# Editing a minibinder against an archaeal Sm domain-containing protein

The target is an Sm domain-containing protein from Archaea, possibly just one domain of it: MAAVTGRRFFEELGQLVDKPVVVEDRAGKTYEGVLLGFDSQSMSVALGDVKGAQGTLYHRLILTGSTISKIMATDRPFNLDGLRERLERVFPNMVQYFAEAGVIVVMNKIRLNETGVIEGTGPAADRVRDIYNRFIAETT

The starting design is a 74-residue minibinder: SNYFPMSPEEKRALLKVLKGMGMPRSLLRRVVYGQLSKQEWKELMERVAREVGPENQANYEIAKRWYEETVLAQ

The binder's first two helices meet a patch of the target where Phe98, Ala101 and Val103 offer nonpolar surface, bordered by the charges of Glu100, Arg111 and Glu114. Below, residues numbered 80 or higher are the target's, and the rest are the binder's. Every structure here, and every gain, loss or tie, is computed rather than measured.

Mutant 1 puts methionine in place of Leu28, which rests on Glu100 and Ala101 from helix 2, and proline in place of Ala73, a loop residue with no lasting target contact. It ranks about level with the start, which remains the working design. Met28 keeps both contacts, probably because it is similarly sized and nonpolar.

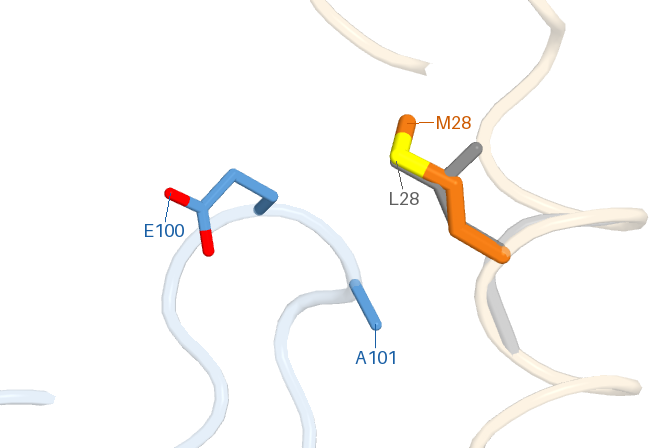
Methionine in place of Leu28 beside Glu100 and Ala101, with the old side chain gray, the new one orange and target residues blue. Dashes in these pictures mark polar contacts in a single prediction; the text goes by what most predictions agree on, which may be fewer bonds.

Mutant 2 has isoleucine in place of Leu15, arginine for Lys16, histidine for Arg25 and threonine for Leu28. The original residues together cover Phe98, Glu100 and Ala101, with Lys16 only grazing Glu100. It underperforms badly in silico. No reliable placement emerges, and the four edits cannot be separated.

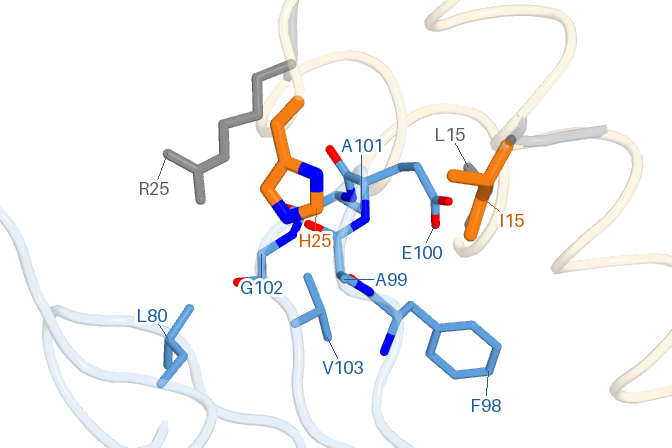
Histidine for Arg25 and isoleucine for Leu15, overlaid near Phe98, Glu100 and Ala101.

Mutant 3 carries isoleucine in place of Lys11, which lies against Phe98 from helix 1. This ranks better and becomes the working design. Ile11 keeps the contact, and an uncharged hydrocarbon plausibly suits the aromatic ring better. Arg12 gains a hydrogen bond to Gln96 and Tyr33 one to Asn113, while Leu15 leaves Ala101 and Tyr33 leaves Arg111.

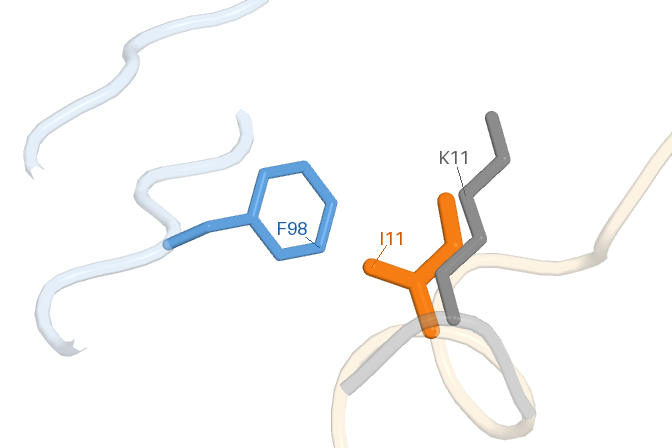
Isoleucine in place of Lys11, with Phe98.

Mutant 4 has glycine in place of Val32, which sits on Phe98 and Val103. The result ranks far worse. The binder shifts: Gly32 makes a backbone hydrogen bond to Arg111, Tyr3 reaches Glu119, and Pro8 meets Val105 and Asn108. Arg25, Leu28 and Arg29 all lose contacts with Ala101, and the gains apparently fail to compensate.

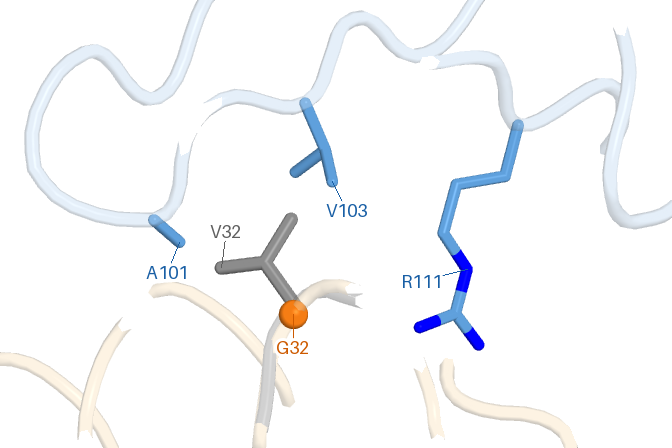
Glycine in place of Val32, overlaid near Ala101, Val103 and Arg111.

Mutant 5 combines isoleucine in place of Arg12, glycine for Lys19, tyrosine for Leu28 and isoleucine for Val32. Arg12 hydrogen-bonds to Gln96 and the Tyr97 backbone, Lys19 and Leu28 touch Glu100, and Val32 covers Phe98 and Val103. It underperforms heavily, with no trustworthy model of the complex. Losing Arg12's hydrogen bonds is one possible cause among several.

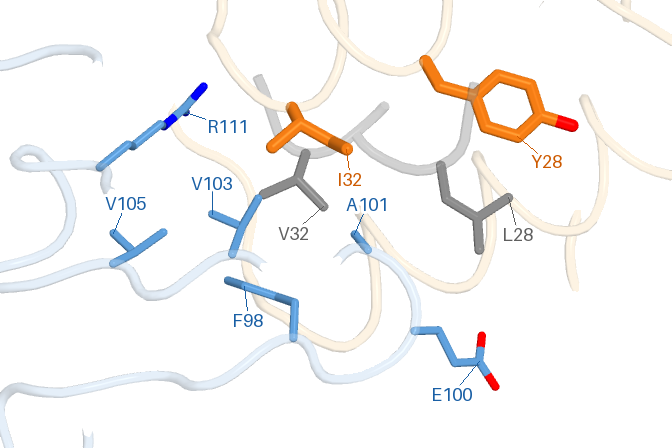
Isoleucine for Val32 and tyrosine for Leu28, near Phe98, Glu100 and Val103.

Mutant 6 puts alanine in place of Pro8, which touches Gln96 and Phe98 early in helix 1. The ranking is essentially unchanged, and the edit is not kept. Ala8 retains only Phe98, so the Gln96 contact seems dispensable.

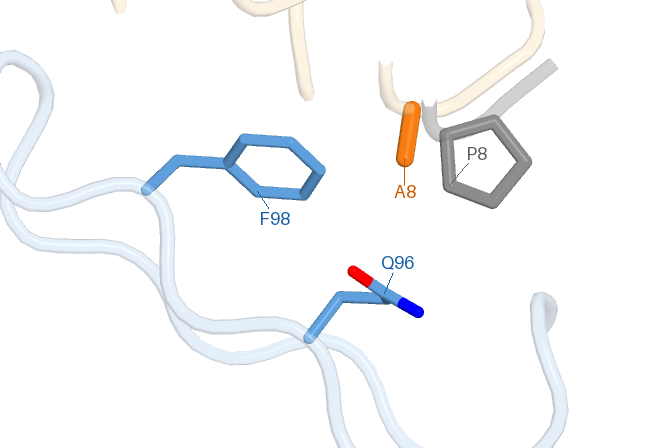
Alanine in place of Pro8, with Gln96 and Phe98.

Mutant 7 has arginine in place of Ile11 and valine for Leu15, both on Phe98, plus glutamine for Lys16, which brushes Glu100, and aspartate for Leu28, on Glu100 and Ala101. It ranks much worse, and its position on the target is uncertain. Thinner nonpolar cover on Phe98 could contribute, as could an acid beside Glu100.

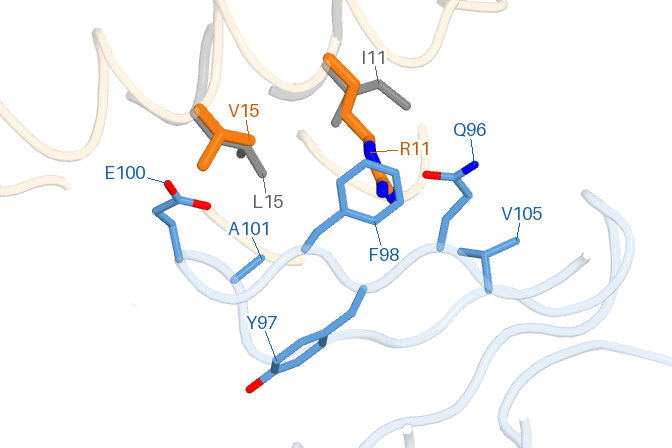
Arginine for Ile11 and valine for Leu15, overlaid near Phe98 and Ala101.

Mutant 8 brings valine in place of Pro8, leucine for Arg12 and lysine for Leu15, all Phe98 neighbors, and valine for Leu28, by Glu100 and Ala101. In silico it underperforms severely, without a dependable docking arrangement. Leucine cannot make arginine's side-chain hydrogen bonds, and Lys15 adds charge at a nonpolar contact, but neither effect is isolated.

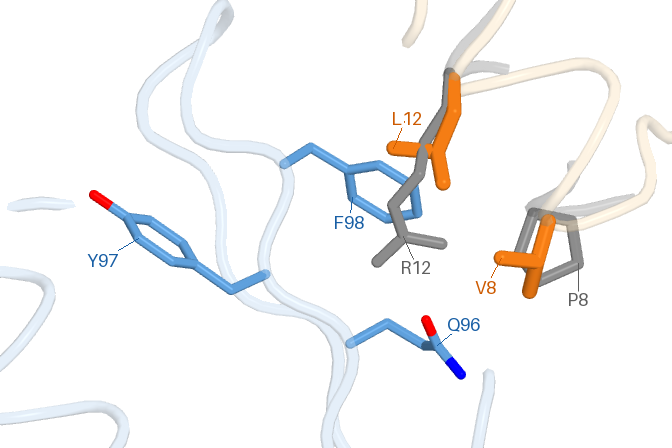
Leucine for Arg12 and valine for Pro8, overlaid near Gln96, Tyr97 and Phe98.

Mutant 9 has tryptophan in place of Arg29 and phenylalanine for Tyr33. Arg29 salt-bridges Glu114 and hydrogen-bonds to the Ala101 and Gly102 backbone, while Tyr33 lies on Val103 and Ile118 and hydrogen-bonds to Asn113. The pair ranks far worse. Both rings still cover Val103, and Trp29 keeps the Ala101 bond, but the Gly102 and Asn113 bonds go. Arg25 takes over Glu114, which apparently does not make up for the lost polar contacts.

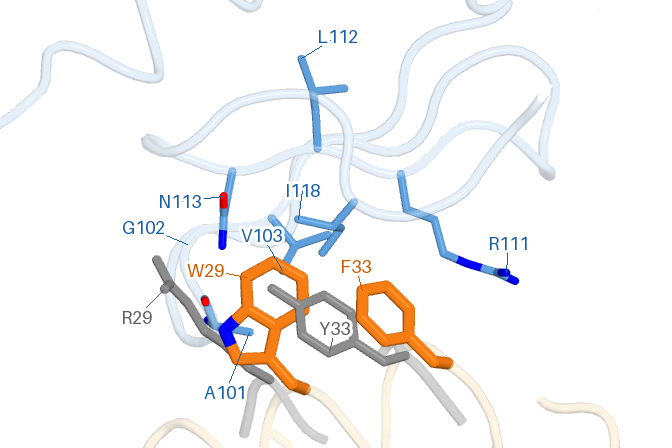
Tryptophan for Arg29 and phenylalanine for Tyr33, near Ala101, Val103 and Asn113.

Mutant 10 puts alanine in place of Arg25, which hydrogen-bonds to the Ala101 backbone, and arginine in place of Leu28, on Glu100 and Ala101. It underperforms by a wide margin and cannot be placed with confidence. An arginine at 28 seemingly cannot stand in for one at 25, though either edit could be responsible.

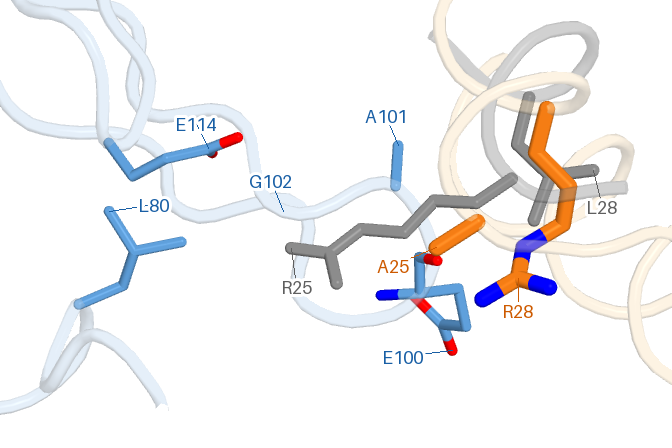
Alanine for Arg25 and arginine for Leu28, overlaid near Glu100 and Ala101.

Mutant 11 has isoleucine in place of Pro8 and histidine for Leu15, both on Phe98, glutamate for Lys19, on Glu100, and histidine for Arg25, on Ala101. The ranking is much worse, with the complex left ill-defined. Repulsion between Glu19 and Glu100 is one plausible contributor.

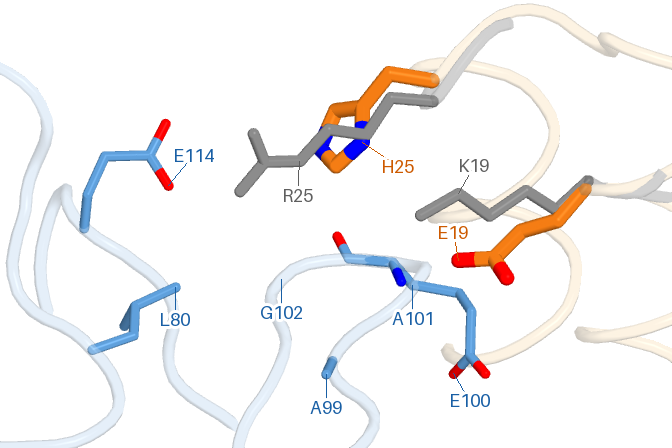
Histidine for Arg25 and glutamate for Lys19, overlaid near Glu100 and Ala101.

Mutant 12 pairs glutamine in place of Pro8, by Gln96 and Phe98, with isoleucine for Leu28, by Glu100 and Ala101. It ranks far worse, and no convincing pose appears. Position 8 may lack room for glutamine, or isoleucine's branch near the backbone may fit poorly at 28.

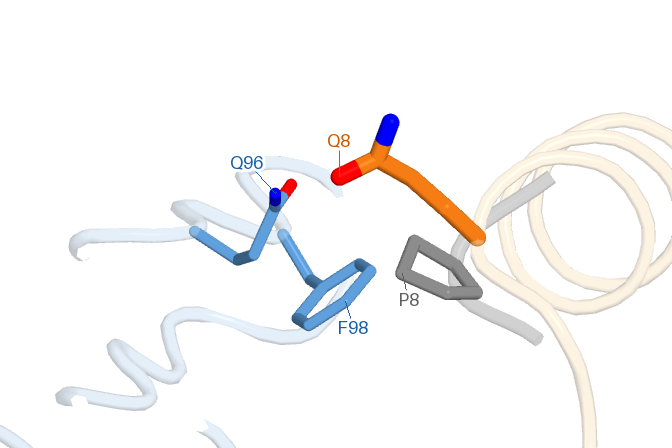
Glutamine in place of Pro8, overlaid near Gln96 and Phe98.

Mutant 13 has leucine in place of Arg12 and tyrosine for Arg25, which hydrogen-bond around Gln96 and Ala101 respectively. This underperforms sharply, leaving the binder's placement in doubt. Two positive charges vanish from a face that meets acidic residues, which may matter alongside the hydrogen bonds.

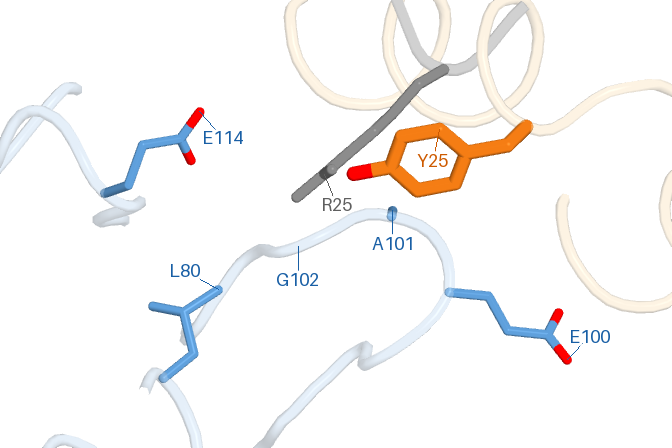
Tyrosine in place of Arg25, near Glu100, Ala101 and Glu114.

Mutant 14 combines leucine in place of Tyr3, alanine for Pro8, glycine for Val32 and lysine for Arg47. Pro8 touches Gln96 and Phe98, and Val32 touches Phe98 and Val103. Tyr3, in the opening loop, and Arg47, in helix 3, have no regular target partner. It outperforms the working design in silico and replaces it. The binder shifts, again losing helix 2 contacts with Ala101. Leu3 reaches Glu119, Ala8 nestles against Phe98 and Val105 and hydrogen-bonds through its backbone to Asn108, and the Phe4 and Gly32 backbones bond to Arg111. Since Gly32 alone was costly and Ala8 alone neutral, the benefit seems to depend on the combination, perhaps because the N-terminal segment now supports the shifted pose.

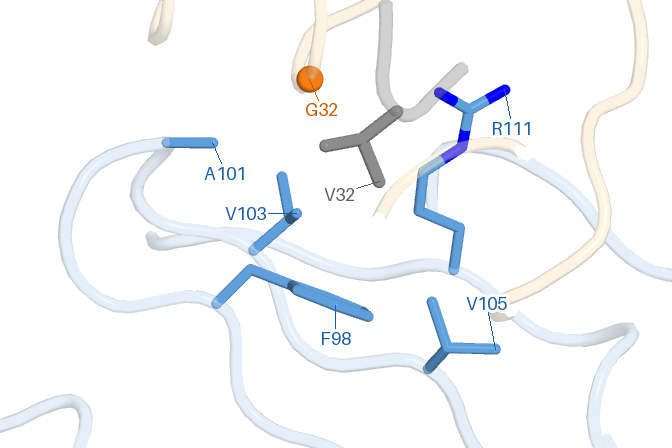
Glycine in place of Val32, near Phe98, Val103 and Arg111.

Mutant 15 puts tryptophan in place of Ser7, a loop residue that skims Asn108, and phenylalanine in place of Leu28, now only grazing Glu100 and Ala101. It ranks better, and both edits carry forward. Trp7 lies on Asn108 and Lys109, Phe28 meets Glu100, and Ala8 bonds to Asn108 backbone to backbone, though Lys19 loses its packing against Glu100. The larger rings probably fill gaps at the interface edges, but their shares are unknown.

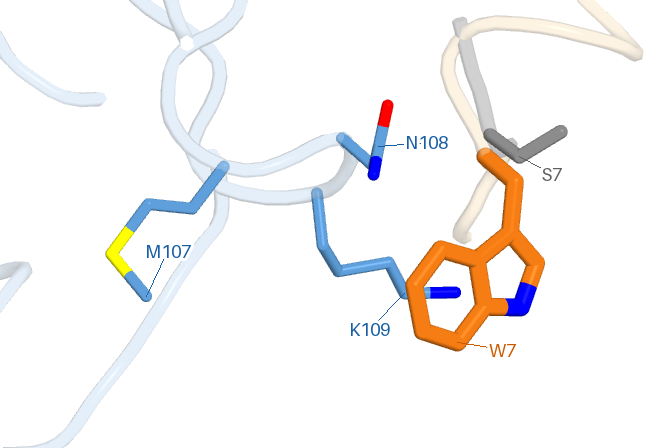
Tryptophan in place of Ser7, with Met107, Asn108 and Lys109.

Mutant 16 has isoleucine in place of Arg25, which now makes only glancing contact with Glu100. The ranking is far worse, and no credible complex is predicted. So slight a contact does not explain this, although arginine may offer longer-range attraction or support the binder's own fold.

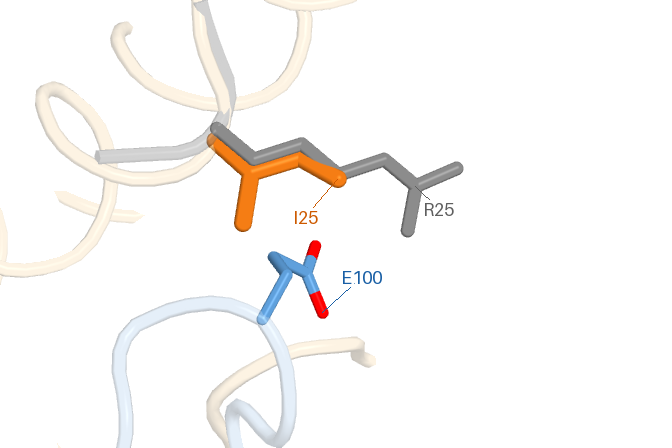
Isoleucine in place of Arg25, overlaid near Glu100.

Mutant 17 has glutamate in place of Phe4, arginine for Lys19, proline for Arg29 and isoleucine for Val31. Phe4's backbone bonds to Arg111, which Val31 scarcely reaches, while Lys19 and Arg29 salt-bridge Glu100 and Glu114. It underperforms greatly, with no settled pose. Proline cannot pair with Glu114 and may distort helix 2, though the other edits could contribute.

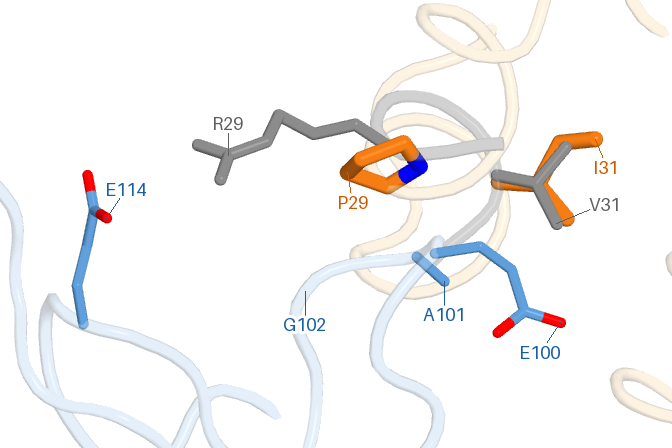
Proline for Arg29 and isoleucine for Val31, overlaid near Glu100 and Glu114.

Mutant 18 puts isoleucine in place of Leu15, which spans Phe98, Glu100 and Ala101. It ranks much worse. Ile15 only brushes Ala101, and Arg12 loses its bond to Gln96. The two side chains are isomers, so shape is the likely issue: leucine branches farther out, where it can meet all three residues.

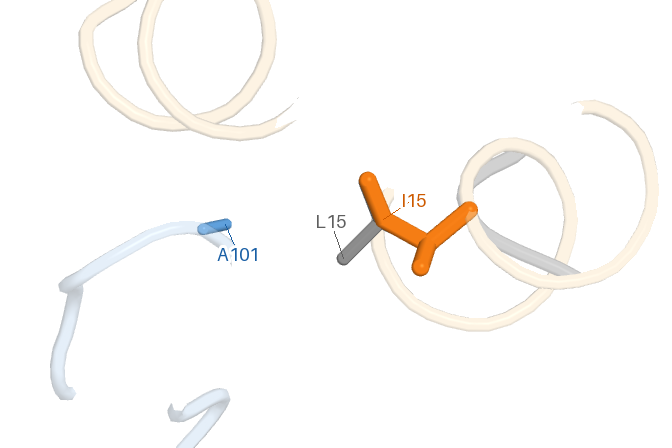
Isoleucine in place of Leu15, overlaid near Ala101.

Mutant 19 has methionine in place of both Leu3, on Ile118 and Glu119, and Phe28, on Glu100. In silico it underperforms substantially. Met28 still touches Glu100, but Met3 holds no persistent contact and Phe4 loses its bond to Arg111. That suggests a loosened N-terminal loop, though neither edit is tested alone.

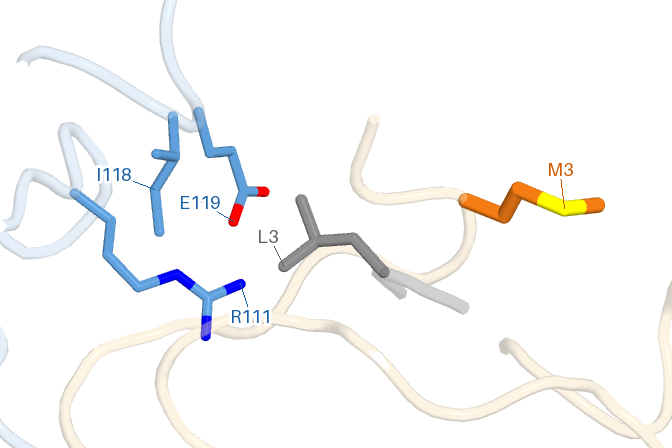
Methionine in place of Leu3, near Arg111, Ile118 and Glu119.

The best design overall is mutant 15, which ranks far better than the start and has a confidently predicted interface. It carries Leu3, Trp7, Ala8, Ile11, Phe28, Gly32 and Lys47: SNLFPMWAEEIRALLKVLKGMGMPRSLFRRVGYGQLSKQEWKELMEKVAREVGPENQANYEIAKRWYEETVLAQ

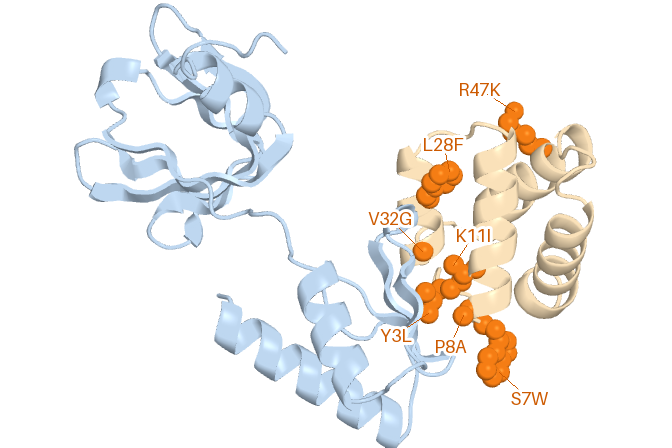
The final complex, with the target pale blue, the binder pale orange and side chains that differ from the start as orange spheres.

For this target, the predictions favor nonpolar cover over Phe98, from isoleucine at binder position 11 and leucine at 15, the two choices supported by single edits. They favor small residues at 8 and 32, whose backbones bond to Asn108 and Arg111, but only in a combination that also brings Leu3 against Ile118 and Glu119. Large aromatics at 7 and 28, tested together, suit the edges by Lys109 and Glu100. The best models also keep Arg12 for Gln96, Lys19 for Glu100, Arg29 for Glu114 and Tyr33 over Val103, although these are changed only in groups. The predictions argue against isoleucine at 15, glycine at 32 on its own, and stripping positive charge from this face, particularly Arg25, even though it hardly meets the target.